The target is the HEAT-like domain of an aconitase B-related protein from the Pseudomonas aeruginosa group. The site lies on its helices at residues 2–14 and 41–50 and the loop leading into the second, mixing nonpolar side chains with glutamates.

Target sequence: MLTSYLTLMHAAEENGRPCPKLDVIQTQELIALLMNPPAFEEPALYELLRDRVESAPSEASQIKRSFLEAVVDEKIFCPLIGKDCASDLLAEMNK

Starting binder, a 78-residue miniprotein: SSKLRLLLRFLAKRPRREARRFIRELAEAVEAGDVRRIRRVLDKYGILPTYKPMFDSGRYSDEEIVEFFRGLLEEVFQ

In silico complex, binder last:
């Protein structure tokens, strides 16, 4: 799923076109990858989480927010997203 | 590659002189095999936060990190 999205995103960038944001299913897949990332994919996954999830209001944005809140509250451990990083991303979403 | 595109997208937003300087400085750090210097170059150009999860994950040796950036630079020069 995300491999196909990345291919479309790169093609859109090459043609100077906007690429759609990640939807609910793609955002759930992203979070699963953040919890167990492939080798050296961390920067790309972080960028997708930060920049490419559908903006609020959306179900995808609520999934992102719930994940970040769980990290901040130490209810889950994410190897890529520490407590401070999650707090910063949440603050960015609330602007 | 996806990894190269991430870097190039960032650099495309900068003056050409600055992008060339970044590439030179990164190449010098990679040649030295110096991960702390690589980090410092990324920080100087404001892109360290994107790569920090890779550095801070504990998943990679210094050598593996150097080779990752060496591979990116080789793609740049193709």
């Amino acid at each position: 799923m995300l491999t196909s999205y990345l291919t479309l995103m790169h093609a859109a960038e090459e043609n100077g076109r906007p690429c759609p944001k990640l939807d609910v299913i793609q955002t759930q897949e992203l979070i699963a990858l953040l919890m167990n990332p492939p080798a050296f994919e961390e920067p790309a996954l972080y960028e997708l989480l930060r920049d490419r999830v559908e903006s609020a209001p959306s179900e995808a944005s609520q999934i992102k927010r719930s994940f970040l809140e769980a990290v901040v509250d130490e209810k889950i451990f994410c190897p890529l997203i520490g407590k401070d990083c999650a707090s910063d991303l949440l603050a960015e979403m609330n602007k | 590659s996806s990894k190269l595109r991430l870097l190039l997208r960032f650099l495309a937003k900068r003056p050409r002189r600055e992008a060339r300087r970044f590439i030179r400085e990164l190449a010098e750090a990679v040649e030295a095999g110096d991960v702390r210097r690589i980090r410092r170059v990324l920080d100087k150009y404001g892109i360290l936060p994107t790569y920090k999860p890779m550095f801070d994950s504990g998943r990679y040796s210094d050598e593996e990190i150097v080779e990752f950036f060496r591979g990116l630079l080789e793609e740049v020069f193709q």

Every structure and verdict here comes from computation, not from measured binding. Each candidate mutates the template, the best binder so far, and is compared with it.

## Candidate 1

P53→G changes the binder's helix 4. The starting design has no reliable docking position, so the proline has no assignable contacts. By the model, the mutant is more likely to bind, and it becomes the template. G53 only grazes target P79 and L80, so the gain may come from relieving proline's constraint on the backbone.

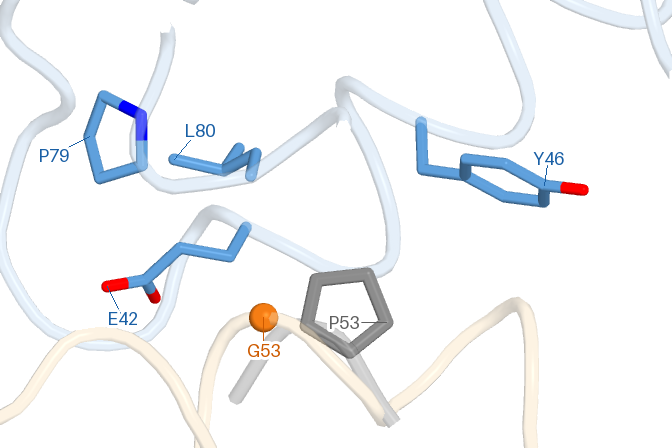
P53→G near target E42, Y46, P79 and L80, with the old side chain gray, the new one orange and target residues blue. Throughout, dashed lines are the polar contacts of just the one model drawn; the text counts only contacts that most of the models share.

## Candidate 2

The mutations are R5→E, T50→I and G71→A. In helix 1, R5 lies against target H10 and forms a salt bridge with E14. In helix 4, T50 touches target P43 and Y46 and hydrogen-bonds to E47. G71 makes no lasting contact.

Predicted affinity is lower. E5 hydrogen-bonds to H10 but loses the salt bridge, and isoleucine has no hydroxyl to offer E47. Either loss could be responsible.

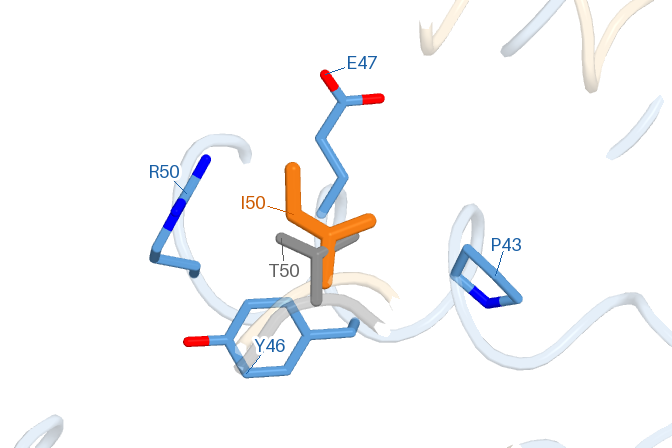
T50→I beside target P43, Y46, E47 and R50.

## Candidate 3

S2→R, T50→Y and M54→K come together. S2 brushes target H10 and E41, T50 holds E47, and M54 rests on F40, E42 and P43. The modelled interaction gets much weaker, leaving no credible complex. Tyrosine may crowd the threonine's place, or lysine's charge may suit the F40–P43 surface poorly.

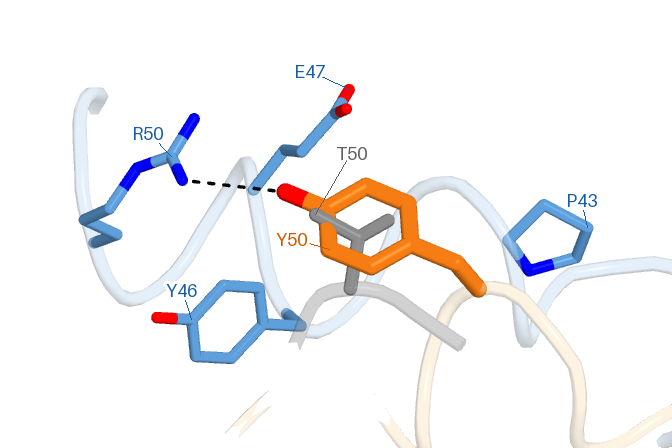
T50→Y with target P43, Y46, E47 and R50.

## Candidate 4

K3→R alters a helix 1 lysine that touches target F40 and pairs with E41, while M54→S shortens the methionine over F40 and P43. This binder is far less likely to bind, by the model, and finds no definite placement. Arginine preserves the charge, so lost methionine packing is the likelier cause.

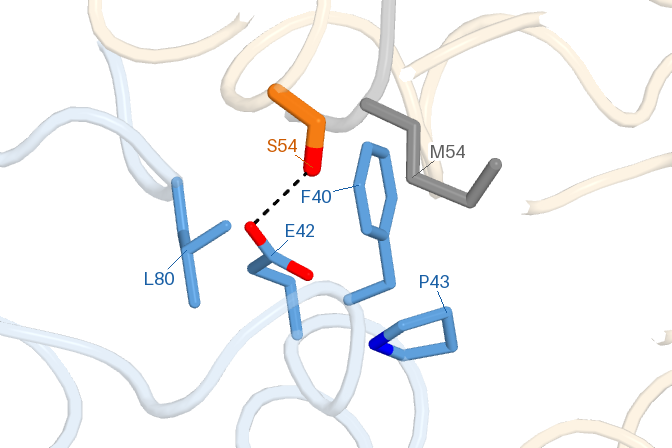
M54→S near target F40, E42, P43 and L80.

## Candidate 5

E64→Q neutralizes a helix 5 residue that just reaches target F40. Predicted affinity is essentially unchanged, and the template stays. Glutamine makes the same marginal contact, suggesting that this charge matters little.

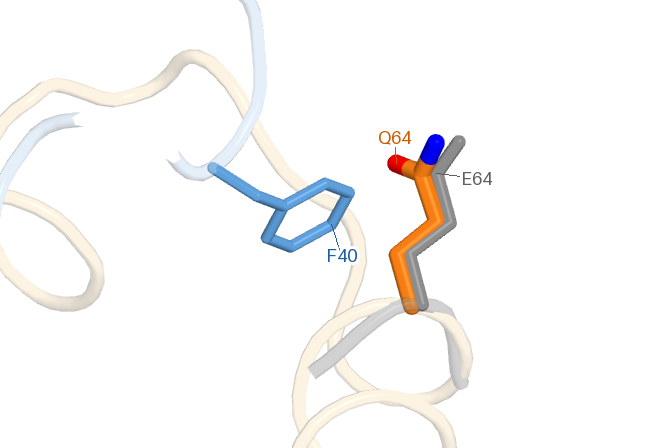
E64→Q next to target F40.

## Candidate 6

L4→M and F10→L in helix 1 join F55→L in helix 4. None of the old residues touches the target consistently. The set is predicted to be helpful and is carried forward.

L10 now skims target E47 and R50. Elsewhere, binder Y60 gains target A39, and binder L6 leaves target A44. These small changes do not clearly explain the gain.

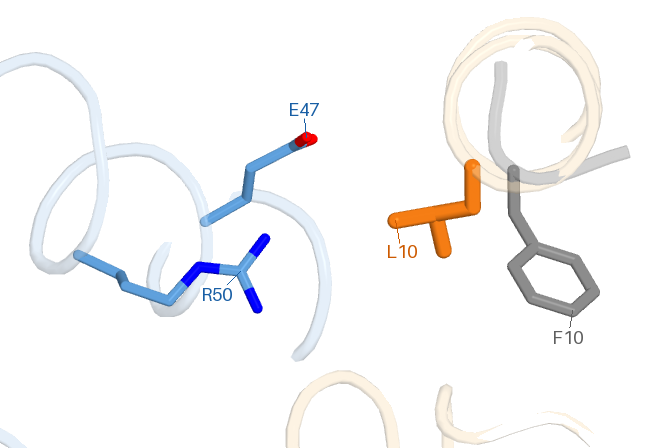
F10→L near target E47 and R50.

## Candidate 7

P15→I in helix 1 accompanies G71→A in helix 5, both at positions without steady target contact. The modelled interaction gets much stronger, giving a new template.

Neither new residue engages the target, but the binder shifts. Its L6 and L7 now meet target L6 and L2, respectively, and its L10 settles against target L6, M9, A44 and L48. Replacing proline and glycine generally favors helices, which may let helix 1 present its leucines to this nonpolar patch.

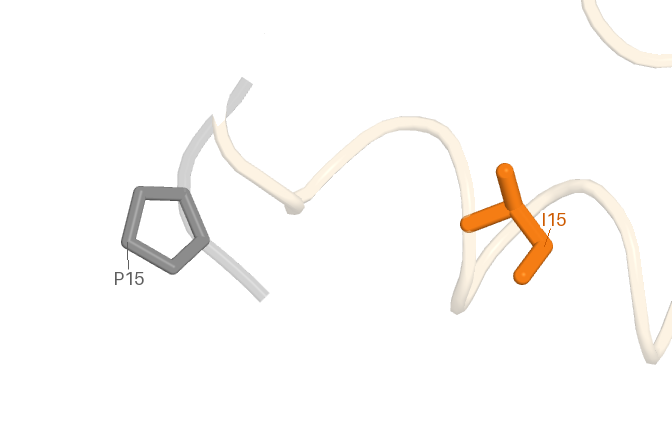
P15→I, with the old binder overlaid on the new pose and no target residue close enough to draw.

## Candidate 8

This candidate carries M4→Q, Y51→W and R59→Q. M4 leans on target F40, and Y51 on P43. The loop residue R59 pairs with target E42 and hydrogen-bonds to the P37 backbone. Predicted affinity is far lower, and the docking becomes uncertain. Lost nonpolar packing, a bulkier ring and a missing charge are all plausible causes.

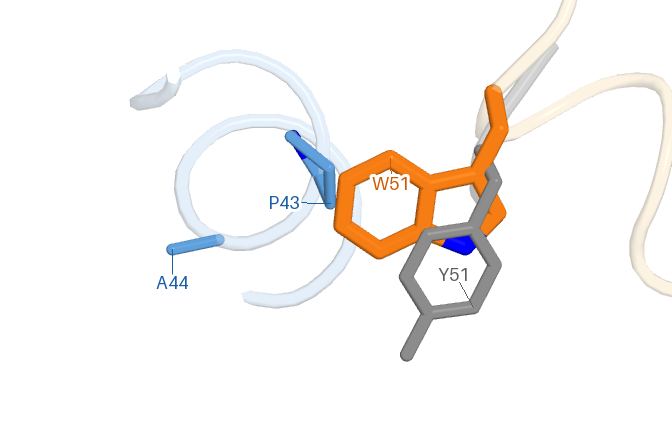
Y51→W overlaid on the template's pose, beside target P43 and A44.

## Candidate 9

L10→F and I15→P restore starting residues, alongside F68→Y. L10 sits in the nonpolar patch, I15 is off the interface, and F68 touches target F40 and P43. The model rates this binder less likely to bind.

Y68 keeps only F40, F10 disengages, and the binder shifts to regain contacts it had before candidate 7. Since A71 remains, this hints that position 15 influences placement, though the mutations are not separated.

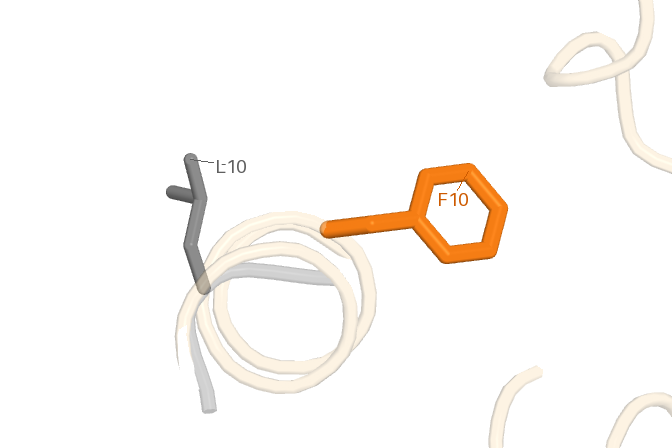
L10→F, with the old binder overlaid on the new pose and no target residue within drawing range.

## Candidate 10

R9→I and K13→L replace helix 1 residues that form salt bridges with target E14 and E13, respectively. R9 also touches target H10. The pair is predicted to be very harmful. Neither replacement holds the target, and binder L7 and L10 lose contacts too. Nonpolar side chains cannot pair with glutamates, which probably loosens the helix.

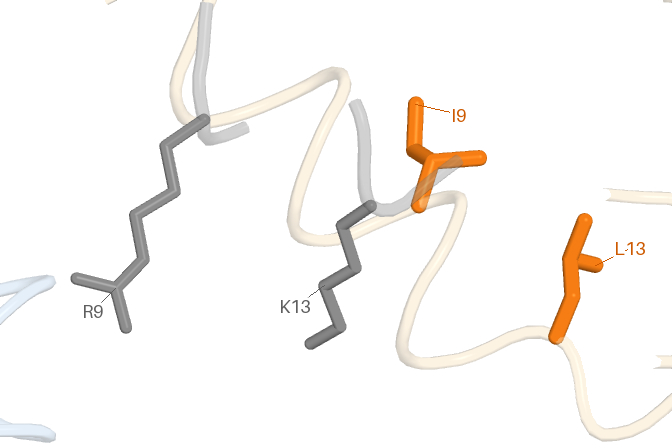
R9→I and K13→L, with the old binder overlaid on the new pose and no target residue near enough to show.

## Candidate 11

R9→Q comes with T50→S and Y60→K. R9 pairs with target E14, and T50 touches P43, Y46 and E47. The loop residue Y60 covers target A39, F40 and E42, hydrogen-bonding to E42 and the F40 backbone.

The modelled interaction weakens sharply, and no dependable pose remains. Losing tyrosine's combined packing and hydrogen bonding could explain this, although the other mutations may contribute.

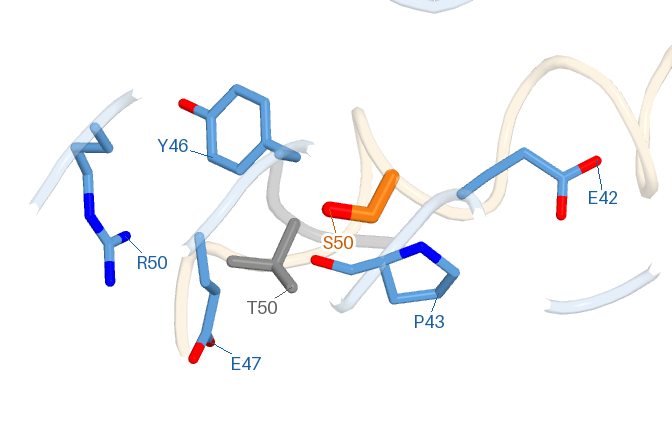
T50→S overlaid on the template's pose, among target E42, P43, Y46, E47 and R50.

## Candidate 12

L10→M, L11→I and K13→E all fall in helix 1. L10 occupies the nonpolar patch, L11 touches target P43 and E47, and K13 pairs with E13. Predicted affinity drops steeply. All three positions lose steady contact, and binder K3 releases target E41. Repulsion between the new glutamate and target E13 is one likely factor.

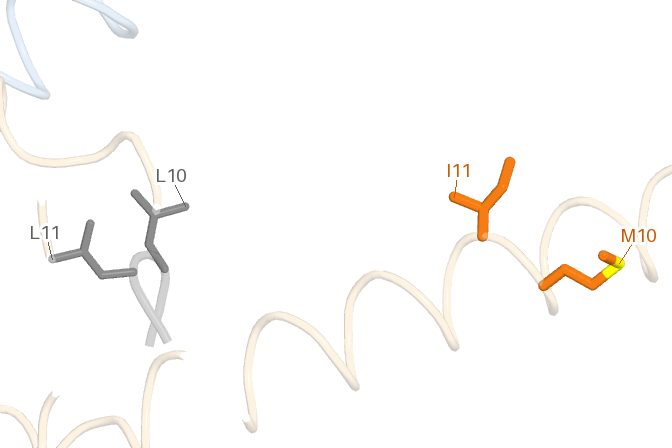
L10→M and L11→I, with the old binder overlaid on the new pose and no target residue in range.

## Candidate 13

L6→Y replaces a leucine lying against target L6 and H10, and E64→K reverses a charge at the fringe of target F40. By the model, binding becomes much less likely.

K64 still barely reaches F40. Y6 spreads over target L6, M9, A44, E47 and L48, much of binder L10's former place, while binder L7 loses target L2, L6 and E41. The ring seems to gain contacts by displacing its neighbors.

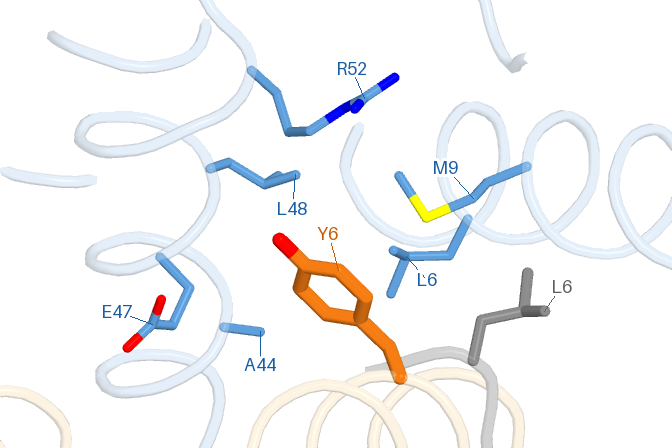
L6→Y, with the old binder overlaid on the new pose, among target L6, M9, A44, E47 and L48.

## Candidate 14

L11→N and M54→K make two nonpolar positions polar. Both old residues touch target P43, with L11 also reaching E47 and M54 reaching F40 and E42. Predicted affinity is much lower, with no trustworthy complex. The exposed ring of P43 probably prefers hydrocarbon neighbors.

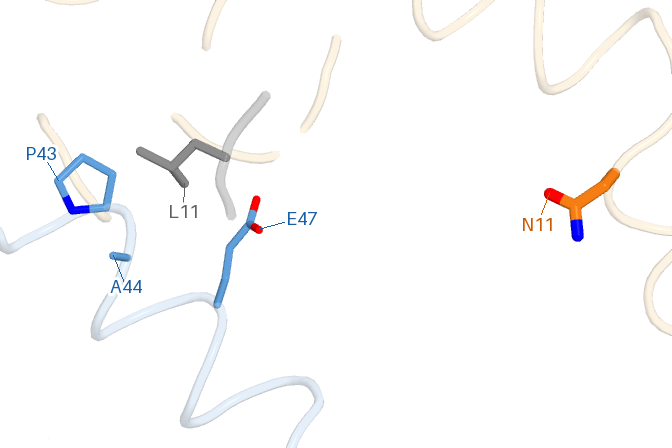
L11→N overlaid on the template's pose, near target P43, A44 and E47.

## Candidate 15

L10→S alone changes the residue set against target L6, M9, A44 and L48. It is predicted to be strongly harmful. Serine makes no lasting contact, the binder shifts, and its K3 and L6 lose contacts as well. This single mutation suggests that packing at position 10 anchors helix 1.

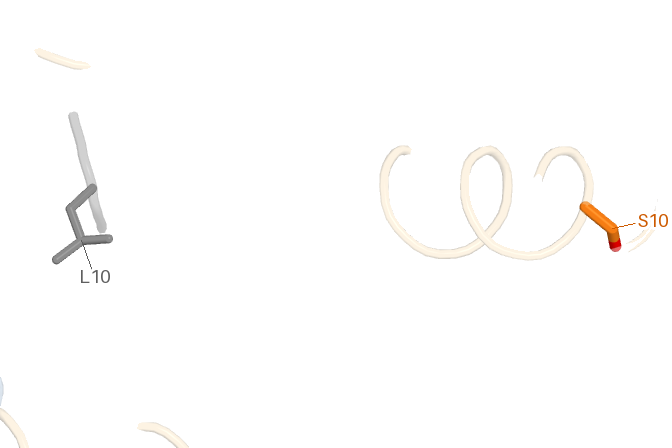
L10→S, with the old binder overlaid on the new pose and no target residue close enough to appear.

## Candidate 16

R9→Q removes the partner of target E14, and L10→Y puts a ring at the anchoring position. The modelled interaction is about as strong as before, so the template is retained.

Q9 only brushes target H10. Y10 keeps leucine's contacts and adds target E47, which also gains a salt bridge from binder R14. These gains may offset the lost charge pair. The patch evidently can accommodate a ring.

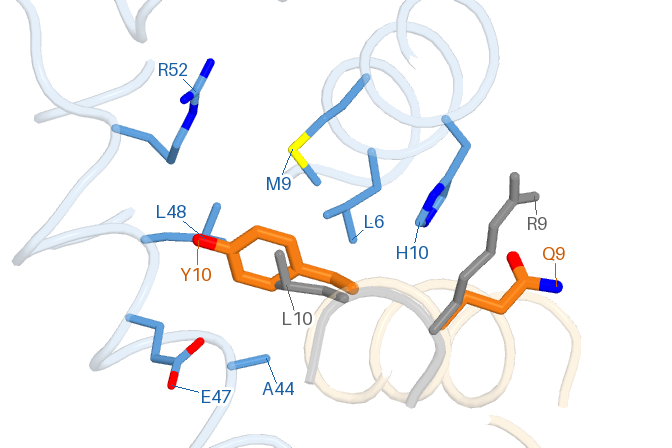
L10→Y and R9→Q with target L6, M9, H10, A44, E47 and L48.

## Candidate 17

L7→I is combined with E18→M and E64→Q. L7 touches target L2, L6, E41 and A44, the loop residue E18 has no steady contact, and E64 grazes target F40. Predicted affinity is higher, and this becomes the template.

I7 keeps all but target L6, while M18 and Q64 add no contacts. Binder L6 gains target T3, binder R14 pairs with target E47, and binder L10 loses target L48. Isoleucine may seat the helix better, or removing two negative charges may suit this acidic site, although E64→Q alone made no difference earlier.

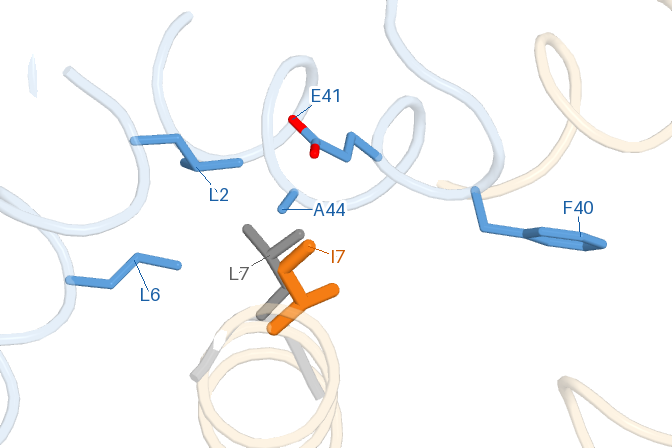
L7→I among target L2, L6, F40, E41 and A44.

## Candidate 18

I7→N, L10→I and L11→Y rework helix 1. I7 contacts target L2, E41 and A44, L10 contacts target L6 and A44, and L11 contacts target P43 and E47. The modelled interaction gets far weaker.

Y11 touches P43 and A44 and hydrogen-bonds to the target backbone at F40 and A44, but N7 barely makes contact and I10 retains only target L6. The new bonds apparently cannot repay the lost nonpolar packing.

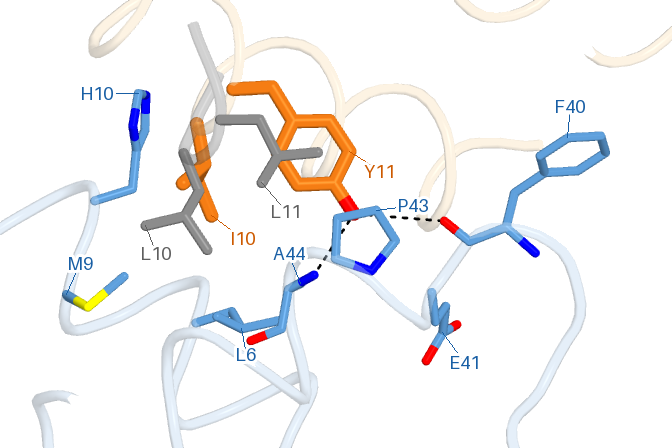
L11→Y and L10→I near target L6, F40, P43 and A44.

## What the target favors

Candidate 17 is the best design overall, with a confidently modelled interface and far higher predicted affinity than the start. It carries L4→M, L7→I, F10→L, P15→I, E18→M, P53→G, F55→L, E64→Q and G71→A.

Final binder: SSKMRLILRLLAKRIRRMARRFIRELAEAVEAGDVRRIRRVLDKYGILPTYKGMLDSGRYSDEQIVEFFRALLEEVFQ

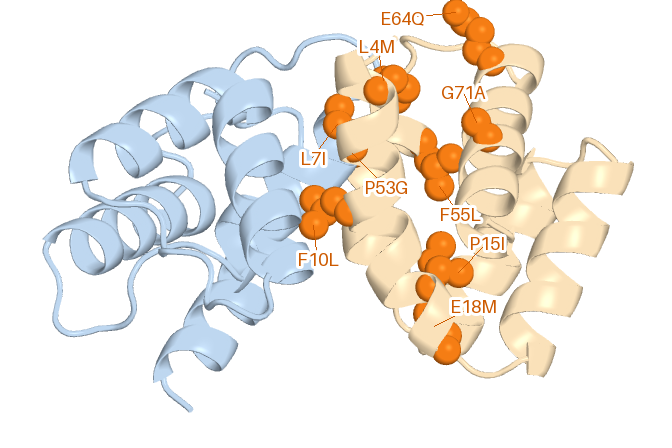
The final complex, with the target pale blue, the binder pale orange and side chains that differ from the start as orange spheres.

The predictions favor nonpolar binder residues L6, I7 and L10 against the patch around target L2, L6 and A44. Position 10 has the clearest evidence: it needs a substantial side chain, leucine or possibly tyrosine. Binder M4, L11, Y51, M54 and F68 supply nonpolar cover for target F40 and P43.

Around this core, the favored design pairs binder K3, R9, K13, R14 and R59 with target E41, E14, E13, E47 and E42, respectively. Binder T50 and Y60 combine packing with hydrogen bonds.

The model disfavors serine at binder position 10 and proline at 53. Grouped mutations also argue, less directly, against proline at 15, tyrosine at 6, polar residues at 7, 11 or 54, and removing both positive charges at 9 and 13.